Target, a DUF3291 domain-containing protein from Actinomycetota: MTDTAPAYELAQVNIARLKHPLESAELKDFVDGLDPVNAVADASDGFVWRLRGDSGNATDVPVLGDEWMIVNMSVWRDPEALEAFMYRGLHRELLARRREFFERLQEAVTALWWVPAGHRPAVAEAEDRLLHLRAHGPTPYAFTLRAPFAPGEAAAVSRSA

Starting nanobody: QVQLQESGGGLVQPGGSLRLSCAASGSGLRLYLMGWYRQAPGKQREQVATIFYDGSTYYADSVKGRFTISRDNAKNTVYLQMNSLKPEDTAVYYCNAEDPFDPSEESDSWGQGTQVTVSS

This is the structural model for those sequences.
Amino acid sequence: MTDTAPAYELAQVNIARLKHPLESAELKDFVDGLDPVNAVADASDGFVWRLRGDSGNATDVPVLGDEWMIVNMSVWRDPEALEAFMYRGLHRELLARRREFFERLQEAVTALWWVPAGHRPAVAEAEDRLLHLRAHGPTPYAFTLRAPFAPGEAAAVSRSA
Amino acid sequence: QVQLQESGGGLVQPGGSLRLSCAASGSGLRLYLMGWYRQAPGKQREQVATIFYDGSTYYADSVKGRFTISRDNAKNTVYLQMNSLKPEDTAVYYCNAEDPFDPSEESDSWGQGTQVTVSS
Repeated sequence: MTDTAPAYELAQVNIARLKHPLESAELKDFVDGLDPVNAVADASDGFVWRLRGDSGNATDVPVLGDEWMIVNMSVWRDPEALEAFMYRGLHRELLARRREFFERLQEAVTALWWVPAGHRPAVAEAEDRLLHLRAHGPTPYAFTLRAPFAPGEAAAVSRSA
Repeated sequence: QVQLQESGGGLVQPGGSLRLSCAASGSGLRLYLMGWYRQAPGKQREQVATIFYDGSTYYADSVKGRFTISRDNAKNTVYLQMNSLKPEDTAVYYCNAEDPFDPSEESDSWGQGTQVTVSS
């Protein structure tokens, strides 16, 4: 318990590789769900910020050098707030149907890391964290809901030689 | 890493019932989507049913009303009750557990499969 705002907030990036063009009939339910799911996120306990204008369009925001990849990024108070959003409501339906919309990737598609309160991560920062997670597994620099770390455990920079 | 063990497959007549079980072990299981897929000879593996840790469910249209997925979180076991079985349900049924945000090795997400054969 604390009487003050937290010093750190949790950043999250999620990527997905489209099976079909965004304007296709096959992706209609996904695209139609974007605004409602984002509205639920905006209203969720512990929500801080999300990247706007870039979600759902793989041609506008390149990530990891793949034109079929889309990116979604947000900041939350803590991992519990993020988990509650990700596994409930409309987001739950998208999770259950993900194989209709997205290819299965064999590496991590979500990375978490702590940022100073008020910080708004750029896509390049998120790519660095995701690639670090893929290379090293969960560390204080980049981690997952299954292997979370506290803000005091974070390292400033950790790179594989 | 999650380990999955299916059981309960077999031969049954049309209109009959079978109950599949899938025991899971590993850490962080609440973050996994668990469920069943099936693959008939010459066909793509298809989703049958998914269950979330809190008991919420999703079913493919072809099995709605006939199949029921459930879970016992104390035993880390997921069940598929299959009623009113049809020859079209003949397939190898695979238990699946996948963290949709942190997928591990492909082979760790699937059981070995259990054969269900619906035949006179």

The site centred on a helical stretch of the target, where M86, Y87, L95 and A96 offered a hydrophobic surface among the charged E83, R92, R98 and R99. Nearby lay strand residue T110 and loop residues including R104, L145 and R146. Numbering is sequential along each chain, without an antibody scheme, and mutations always refer to the nanobody. All structures and binding outcomes here came from computational prediction, and none was measured.

## Variant 1: positions 101 and 102

CDR3 received F to Y at position 101 and D to G at position 102. F101 had packed against target M86, Y87, H91, L95 and T110, while D102 formed a salt bridge with target R146. Predicted binding was weaker than for the starting design, which remained the working design. The tyrosine lost Y87 and H91, and glycine gave up the salt bridge. Either loss could have been responsible.

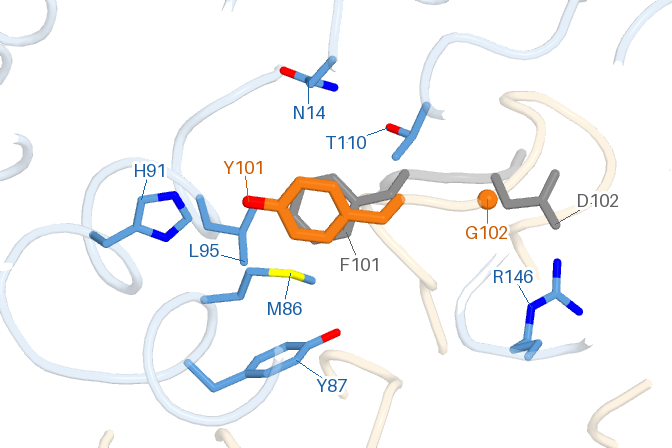
F to Y at 101 and D to G at 102 near target M86, Y87 and R146, with old side chains gray, new ones orange and target residues blue. Each close-up shows one of several predicted models, with close polar atoms joined by dashes; the text follows the consensus of the predictions, so the two can differ.

## Variant 2: positions 32 and 52

Y to R at position 32 replaced a CDR1 hydrogen bond partner of target R146. F to W at position 52 enlarged a CDR2 ring lying against target R92, L95 and A96. The pair weakened predicted binding and was dropped. The new arginine sat near R146, probably repelling it, while tryptophan lost L95. The binder's R30 also lost its salt bridge to target E83.

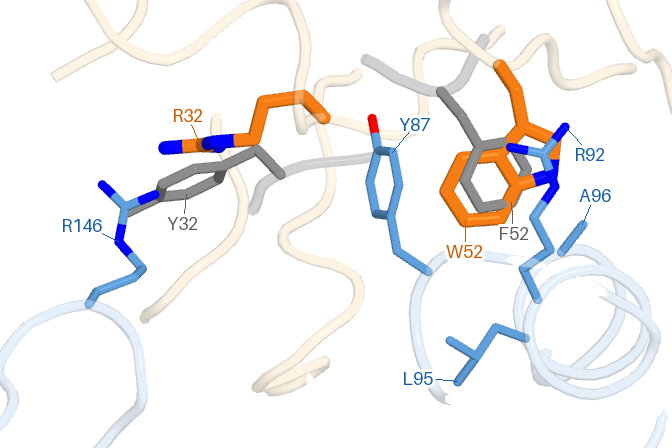
Y to R at 32 and F to W at 52, with target R92, L95 and R146.

## Variant 3: positions 33 and 104

This variant combined L to Y at position 33, a CDR1 contact with target L95, and S to T at position 104, which only grazed target Q106. Predicted binding was far weaker, and neither was kept. The nanobody could not be placed reliably, so contacts offered no explanation.

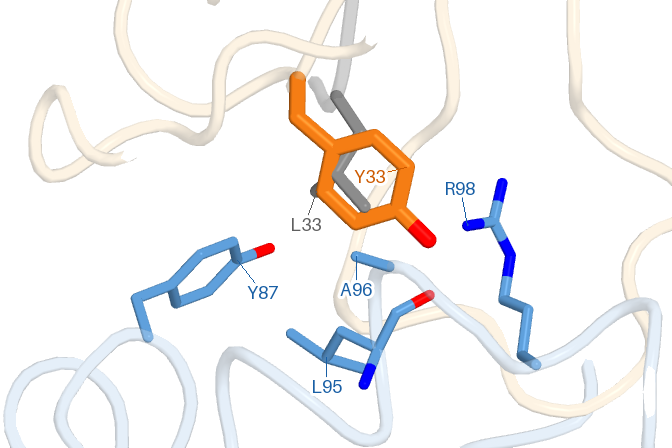
L to Y at 33, laid onto the earlier pose, near target L95 and R98.

## Variant 4: positions 31 and 52

L to Y at position 31 accompanied F to W at position 52. L31, in CDR1, had touched target E83, Y87, L145 and R146, and F52 target R92, L95 and A96. The model predicted weaker binding, leaving the working design unchanged. Tyrosine retained only Y87, tryptophan lost A96, and the salt bridge from binder R30 disappeared. The larger rings may have fitted poorly.

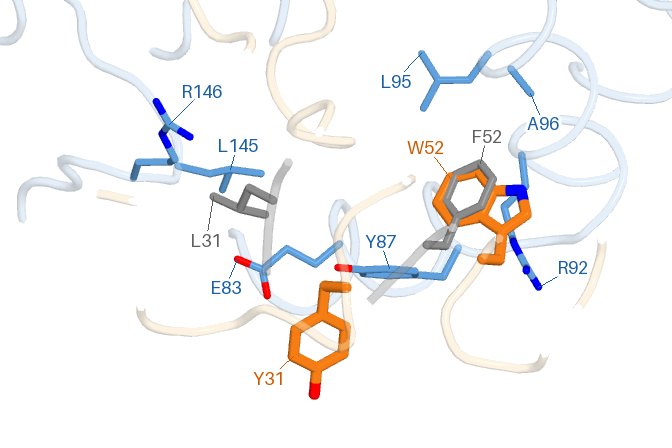
L to Y at 31 and F to W at 52, with target E83, Y87, L95 and R146.

## Variant 5: positions 54 and 99

Two aspartates changed: D to T at position 54 in CDR2, and D to E at position 99 in CDR3. They had formed salt bridges with target R92 and R146, respectively. Predicted binding fell sharply and the variant was set aside. No dependable pose emerged, though removing one charge and moving another plausibly disturbed both pairings.

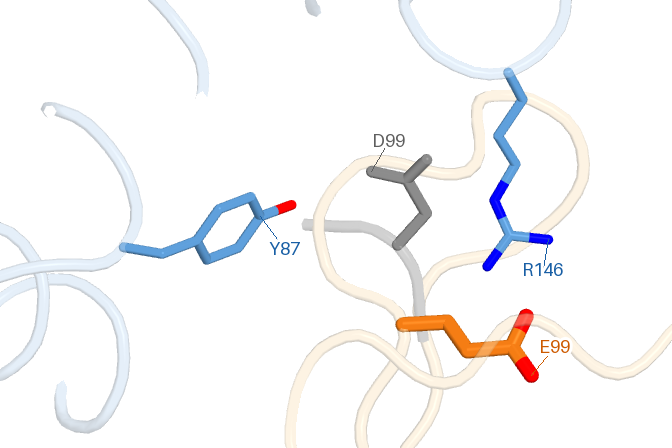
D to E at 99, with target Y87 and R146.

## Variant 6: positions 52 and 56

CDR2 took F to L at position 52, over target R92, L95 and A96, and S to T at position 56, which hydrogen-bonded to R92. Binding was predicted to be weaker, so both were discarded. Threonine kept the hydrogen bond, but leucine traded L95 for target Y87, and binder D102 lost its salt bridge. Phenylalanine may match this patch better than either a smaller or a larger side chain.

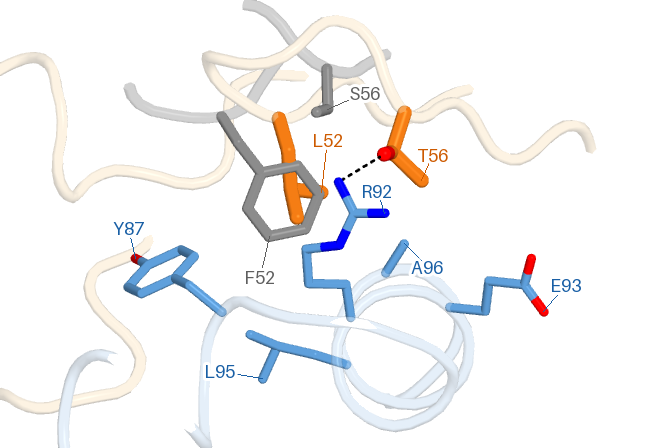
F to L at 52 and S to T at 56, with target Y87, R92 and L95.

## Variant 7: positions 100 and 101

Next came P to I at position 100 and F to L at position 101. The proline had rested on target L95 and R98, the phenylalanine on the patch around target M86 and Y87. Predicted binding was stronger, and this became the working design. I100 took over packing on M86, Y87 and L95, while L101 touched M86 and target L145. Their backbones hydrogen-bonded to target R98 and T110, respectively. Together they probably let CDR3 settle better while still covering the hydrophobic surface.

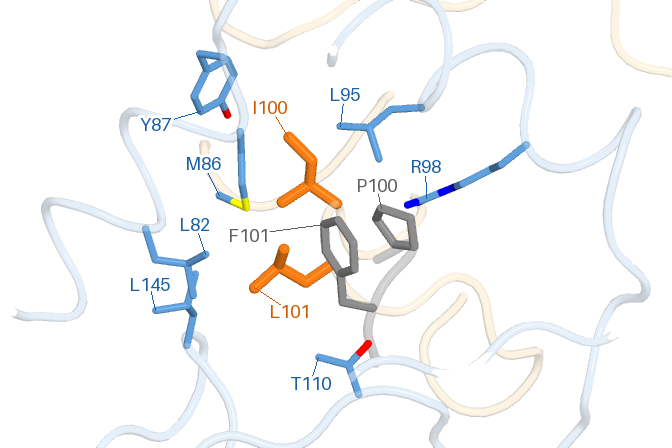
P to I at 100 and F to L at 101, with target M86, Y87, L95, R98 and T110.

## Variant 8: positions 30 and 58

R to P at position 30 altered a CDR1 residue with a salt bridge to target E83 and a backbone hydrogen bond to target Y87. Y to F at position 58 altered a CDR2 residue that packed on target A96 and R97 and hydrogen-bonded to E100. The result was much weaker predicted binding, and neither carried forward. Proline hardly reached the target, and phenylalanine kept only the packing. The lost polar contacts were a likely cause.

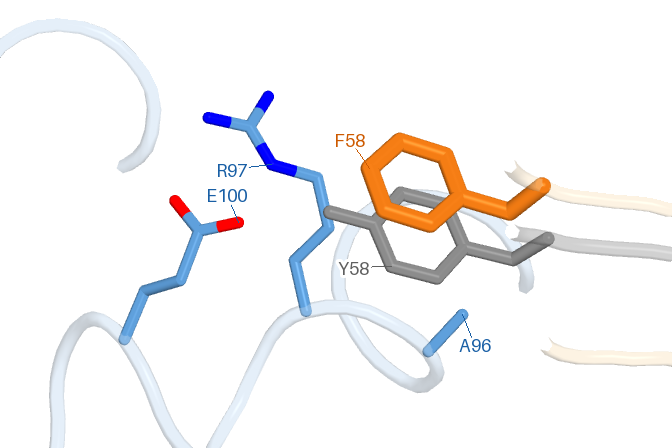
Y to F at 58, with target A96, R97 and E100.

## Variant 9: positions 103 and 108

CDR3 received P to N at position 103, which had touched target R98 and V109, and D to E at position 108, which paired with target R99 and R104. Predicted binding strengthened, and both joined the working design. N103 hydrogen-bonded to target R104, E108 kept both salt bridges, and binder L101 gained a backbone hydrogen bond to target N14. The added bonds may have outweighed two lost in CDR2, though neither mutation was tested alone.

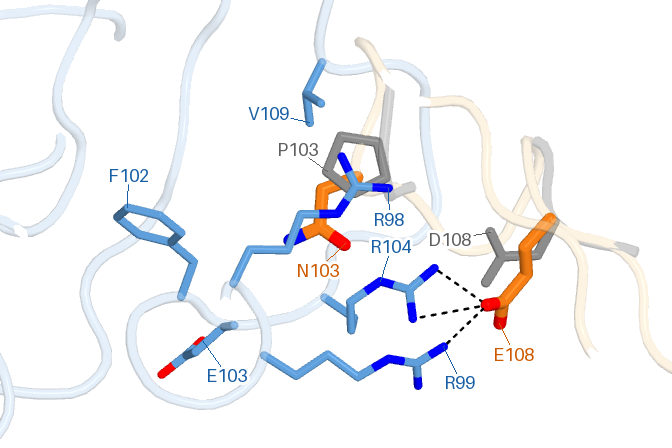
P to N at 103 and D to E at 108, with target R98, R99 and R104.

## Variant 10: position 31

L to F at position 31 was made alone, where leucine packed against target E83, L145 and R146. Predicted binding became far weaker, so leucine stayed. Phenylalanine touched the same residues, but binder Y32 and Y37 lost hydrogen bonds to target R146 and R99. As with the earlier tyrosine, a ring here seemed to disturb neighbouring contacts.

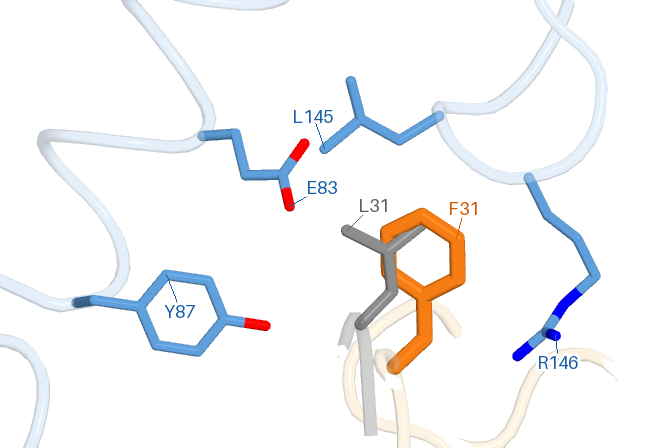
L to F at 31, with target E83, L145 and R146.

## Variant 11: positions 99 and 102

D to L at position 99 was paired with D to G at position 102. D99 had a salt bridge to target R146 and a backbone hydrogen bond to target R98. D102 by now hydrogen-bonded to the backbone of target V109 and T110. A large drop in predicted binding ruled the pair out. Leucine merely packed on R146 and glycine made little contact, suggesting that the aspartates' polar bonds had helped anchor CDR3.

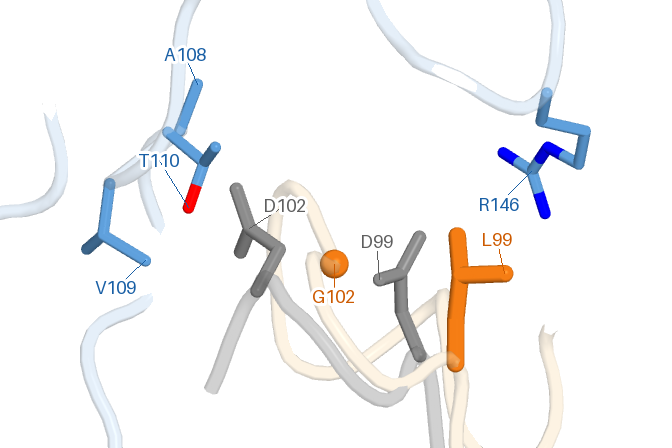
D to L at 99 and D to G at 102, with target V109, T110 and R146.

## Variant 12: positions 58 and 104

Y to F at position 58 came with S to T at position 104. The tyrosine had packed on target E93, A96 and R97, and the serine had a backbone hydrogen bond to target R104. Predicted binding was again much weaker, and the working design stood. Phenylalanine kept its packing, while threonine lost the bond and lay against target L105, Q106 and E107. Its branched side chain may have shifted the loop, but the mutations could not be separated.

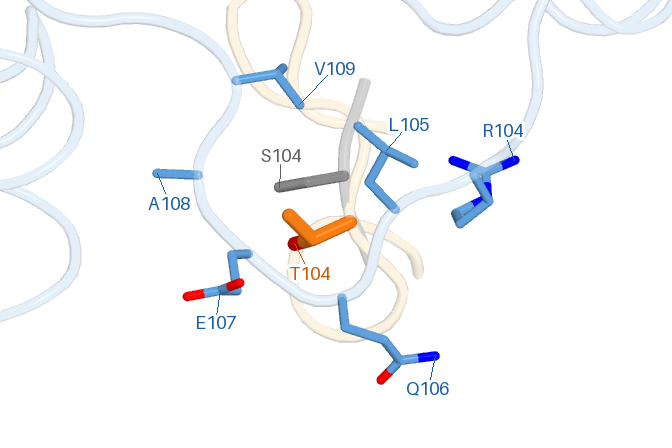
S to T at 104, with target R104, L105, Q106 and E107.

## Variant 13: positions 56 and 103

S to D at position 56 changed a contact with target R92, and N to Y at position 103 changed a residue touching target R98 and hydrogen-bonded to R104. Predicted binding was about the same, and the variant was not adopted. Aspartate gained a salt bridge to R92, while tyrosine exchanged the hydrogen bond for broader packing, including target R99, F102 and E103. Gains and losses may have cancelled.

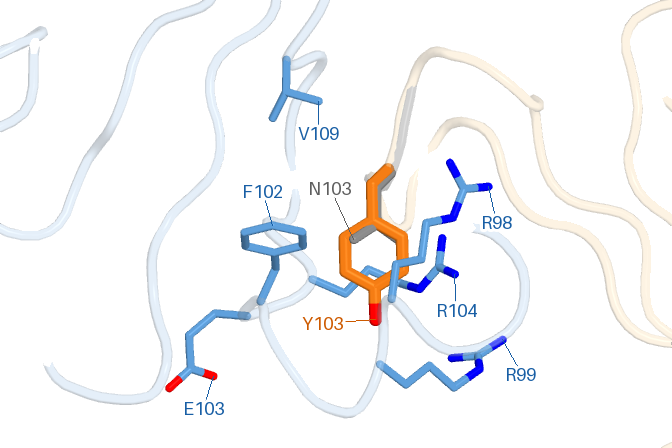
N to Y at 103, with target R98, R99, F102 and R104.

## Variant 14: positions 101 and 108

L to R at position 101 was combined with E to D at position 108. L101 had packed on target M86 and L145, with backbone hydrogen bonds to N14 and T110, and E108 paired with target R99 and R104. Predicted binding weakened greatly, and both were rejected. D108 kept its salt bridges. R101 lost M86 and both backbone bonds, and paired with target E83 while binder R30 lost that partner. The arginine therefore seemed the likelier cause.

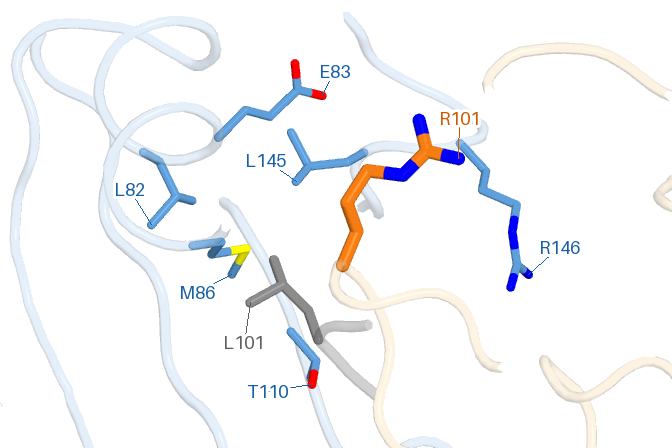
L to R at 101, with target E83, M86, T110 and L145.

## Variant 15: position 33

The only mutation was L to F at position 33, where leucine touched target L95. This gave stronger predicted binding and a new working design. F33 packed on target R98 instead, and binder N103 and D102 gained hydrogen bonds to target R98 and T110. The ring may have steadied the arginine. Tyrosine here had fared very differently, but it carried a hydroxyl, a second mutation and the original CDR3.

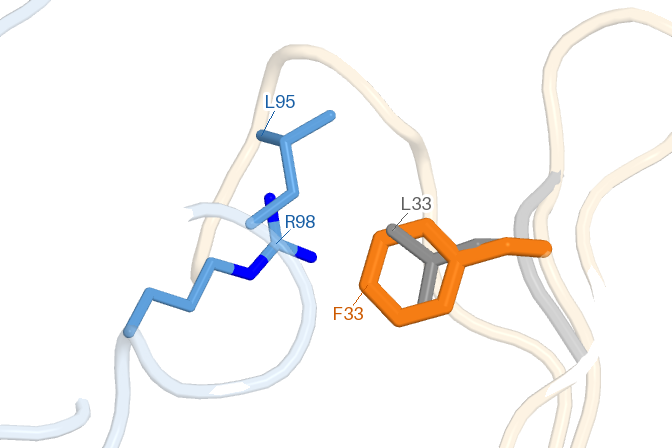
L to F at 33, with target L95 and R98.

## Variant 16: position 98

E to G at position 98 replaced a CDR3 glutamate that formed salt bridges with target R98, R99 and R104. Binding was predicted to be far weaker, and glutamate was retained. Glycine made no lasting contact, and binder D99 lost its backbone hydrogen bond to R98. Binder E108 picked up R98, apparently without compensating for the missing charge.

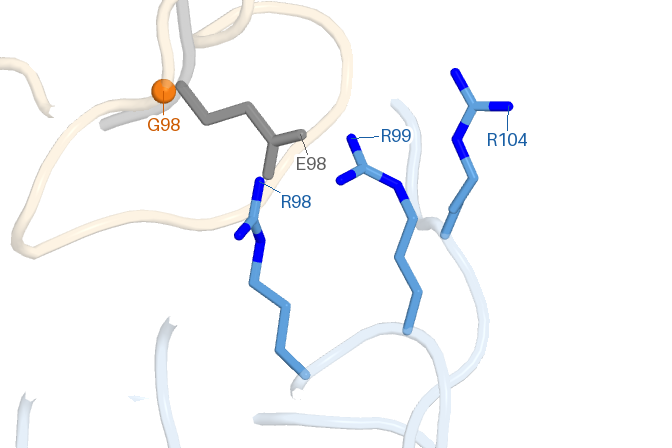
E to G at 98, with target R98, R99 and R104.

## The final design

Variant 15 was the best overall, with a confidently modelled interface and far stronger predicted binding than the start. It carried L to F at position 33, P to I at 100, F to L at 101, P to N at 103 and D to E at 108.

Final sequence: QVQLQESGGGLVQPGGSLRLSCAASGSGLRLYFMGWYRQAPGKQREQVATIFYDGSTYYADSVKGRFTISRDNAKNTVYLQMNSLKPEDTAVYYCNAEDILDNSEESESWGQGTQVTVSS

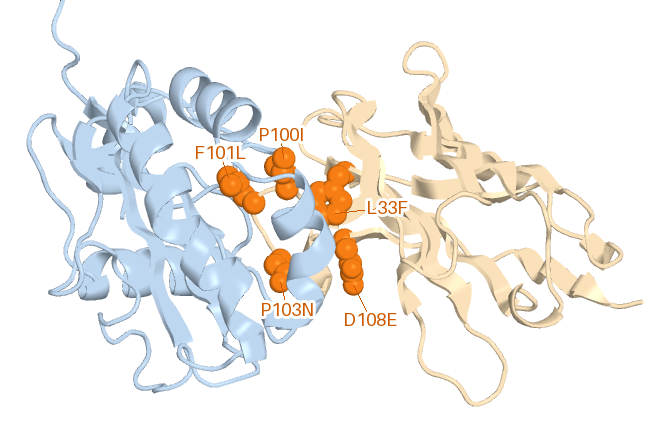
The final complex, with the target pale blue, the nanobody pale orange and the mutated side chains as orange spheres.

The predictions favored acidic binder residues facing the target's arginines: E98 and E108 at the R98, R99 and R104 cluster, D99 at R146, and D54 at R92. They also favored aliphatic side chains at binder positions 100 and 101 over target M86, with backbone hydrogen bonds and binder D102 securing CDR3. Elsewhere, the preferred residues were R30 against target E83, a compact L31 beside target L145, F33 on target R98, and F52 over target L95 and A96.

The clearest changes to avoid, each tested alone, were phenylalanine at binder position 31 and glycine at 98. Paired mutations argued more tentatively against arginine at 32 or 101, resizing F52, glycine at 102, threonine at 104, and replacing R30, D54, Y58 or D99.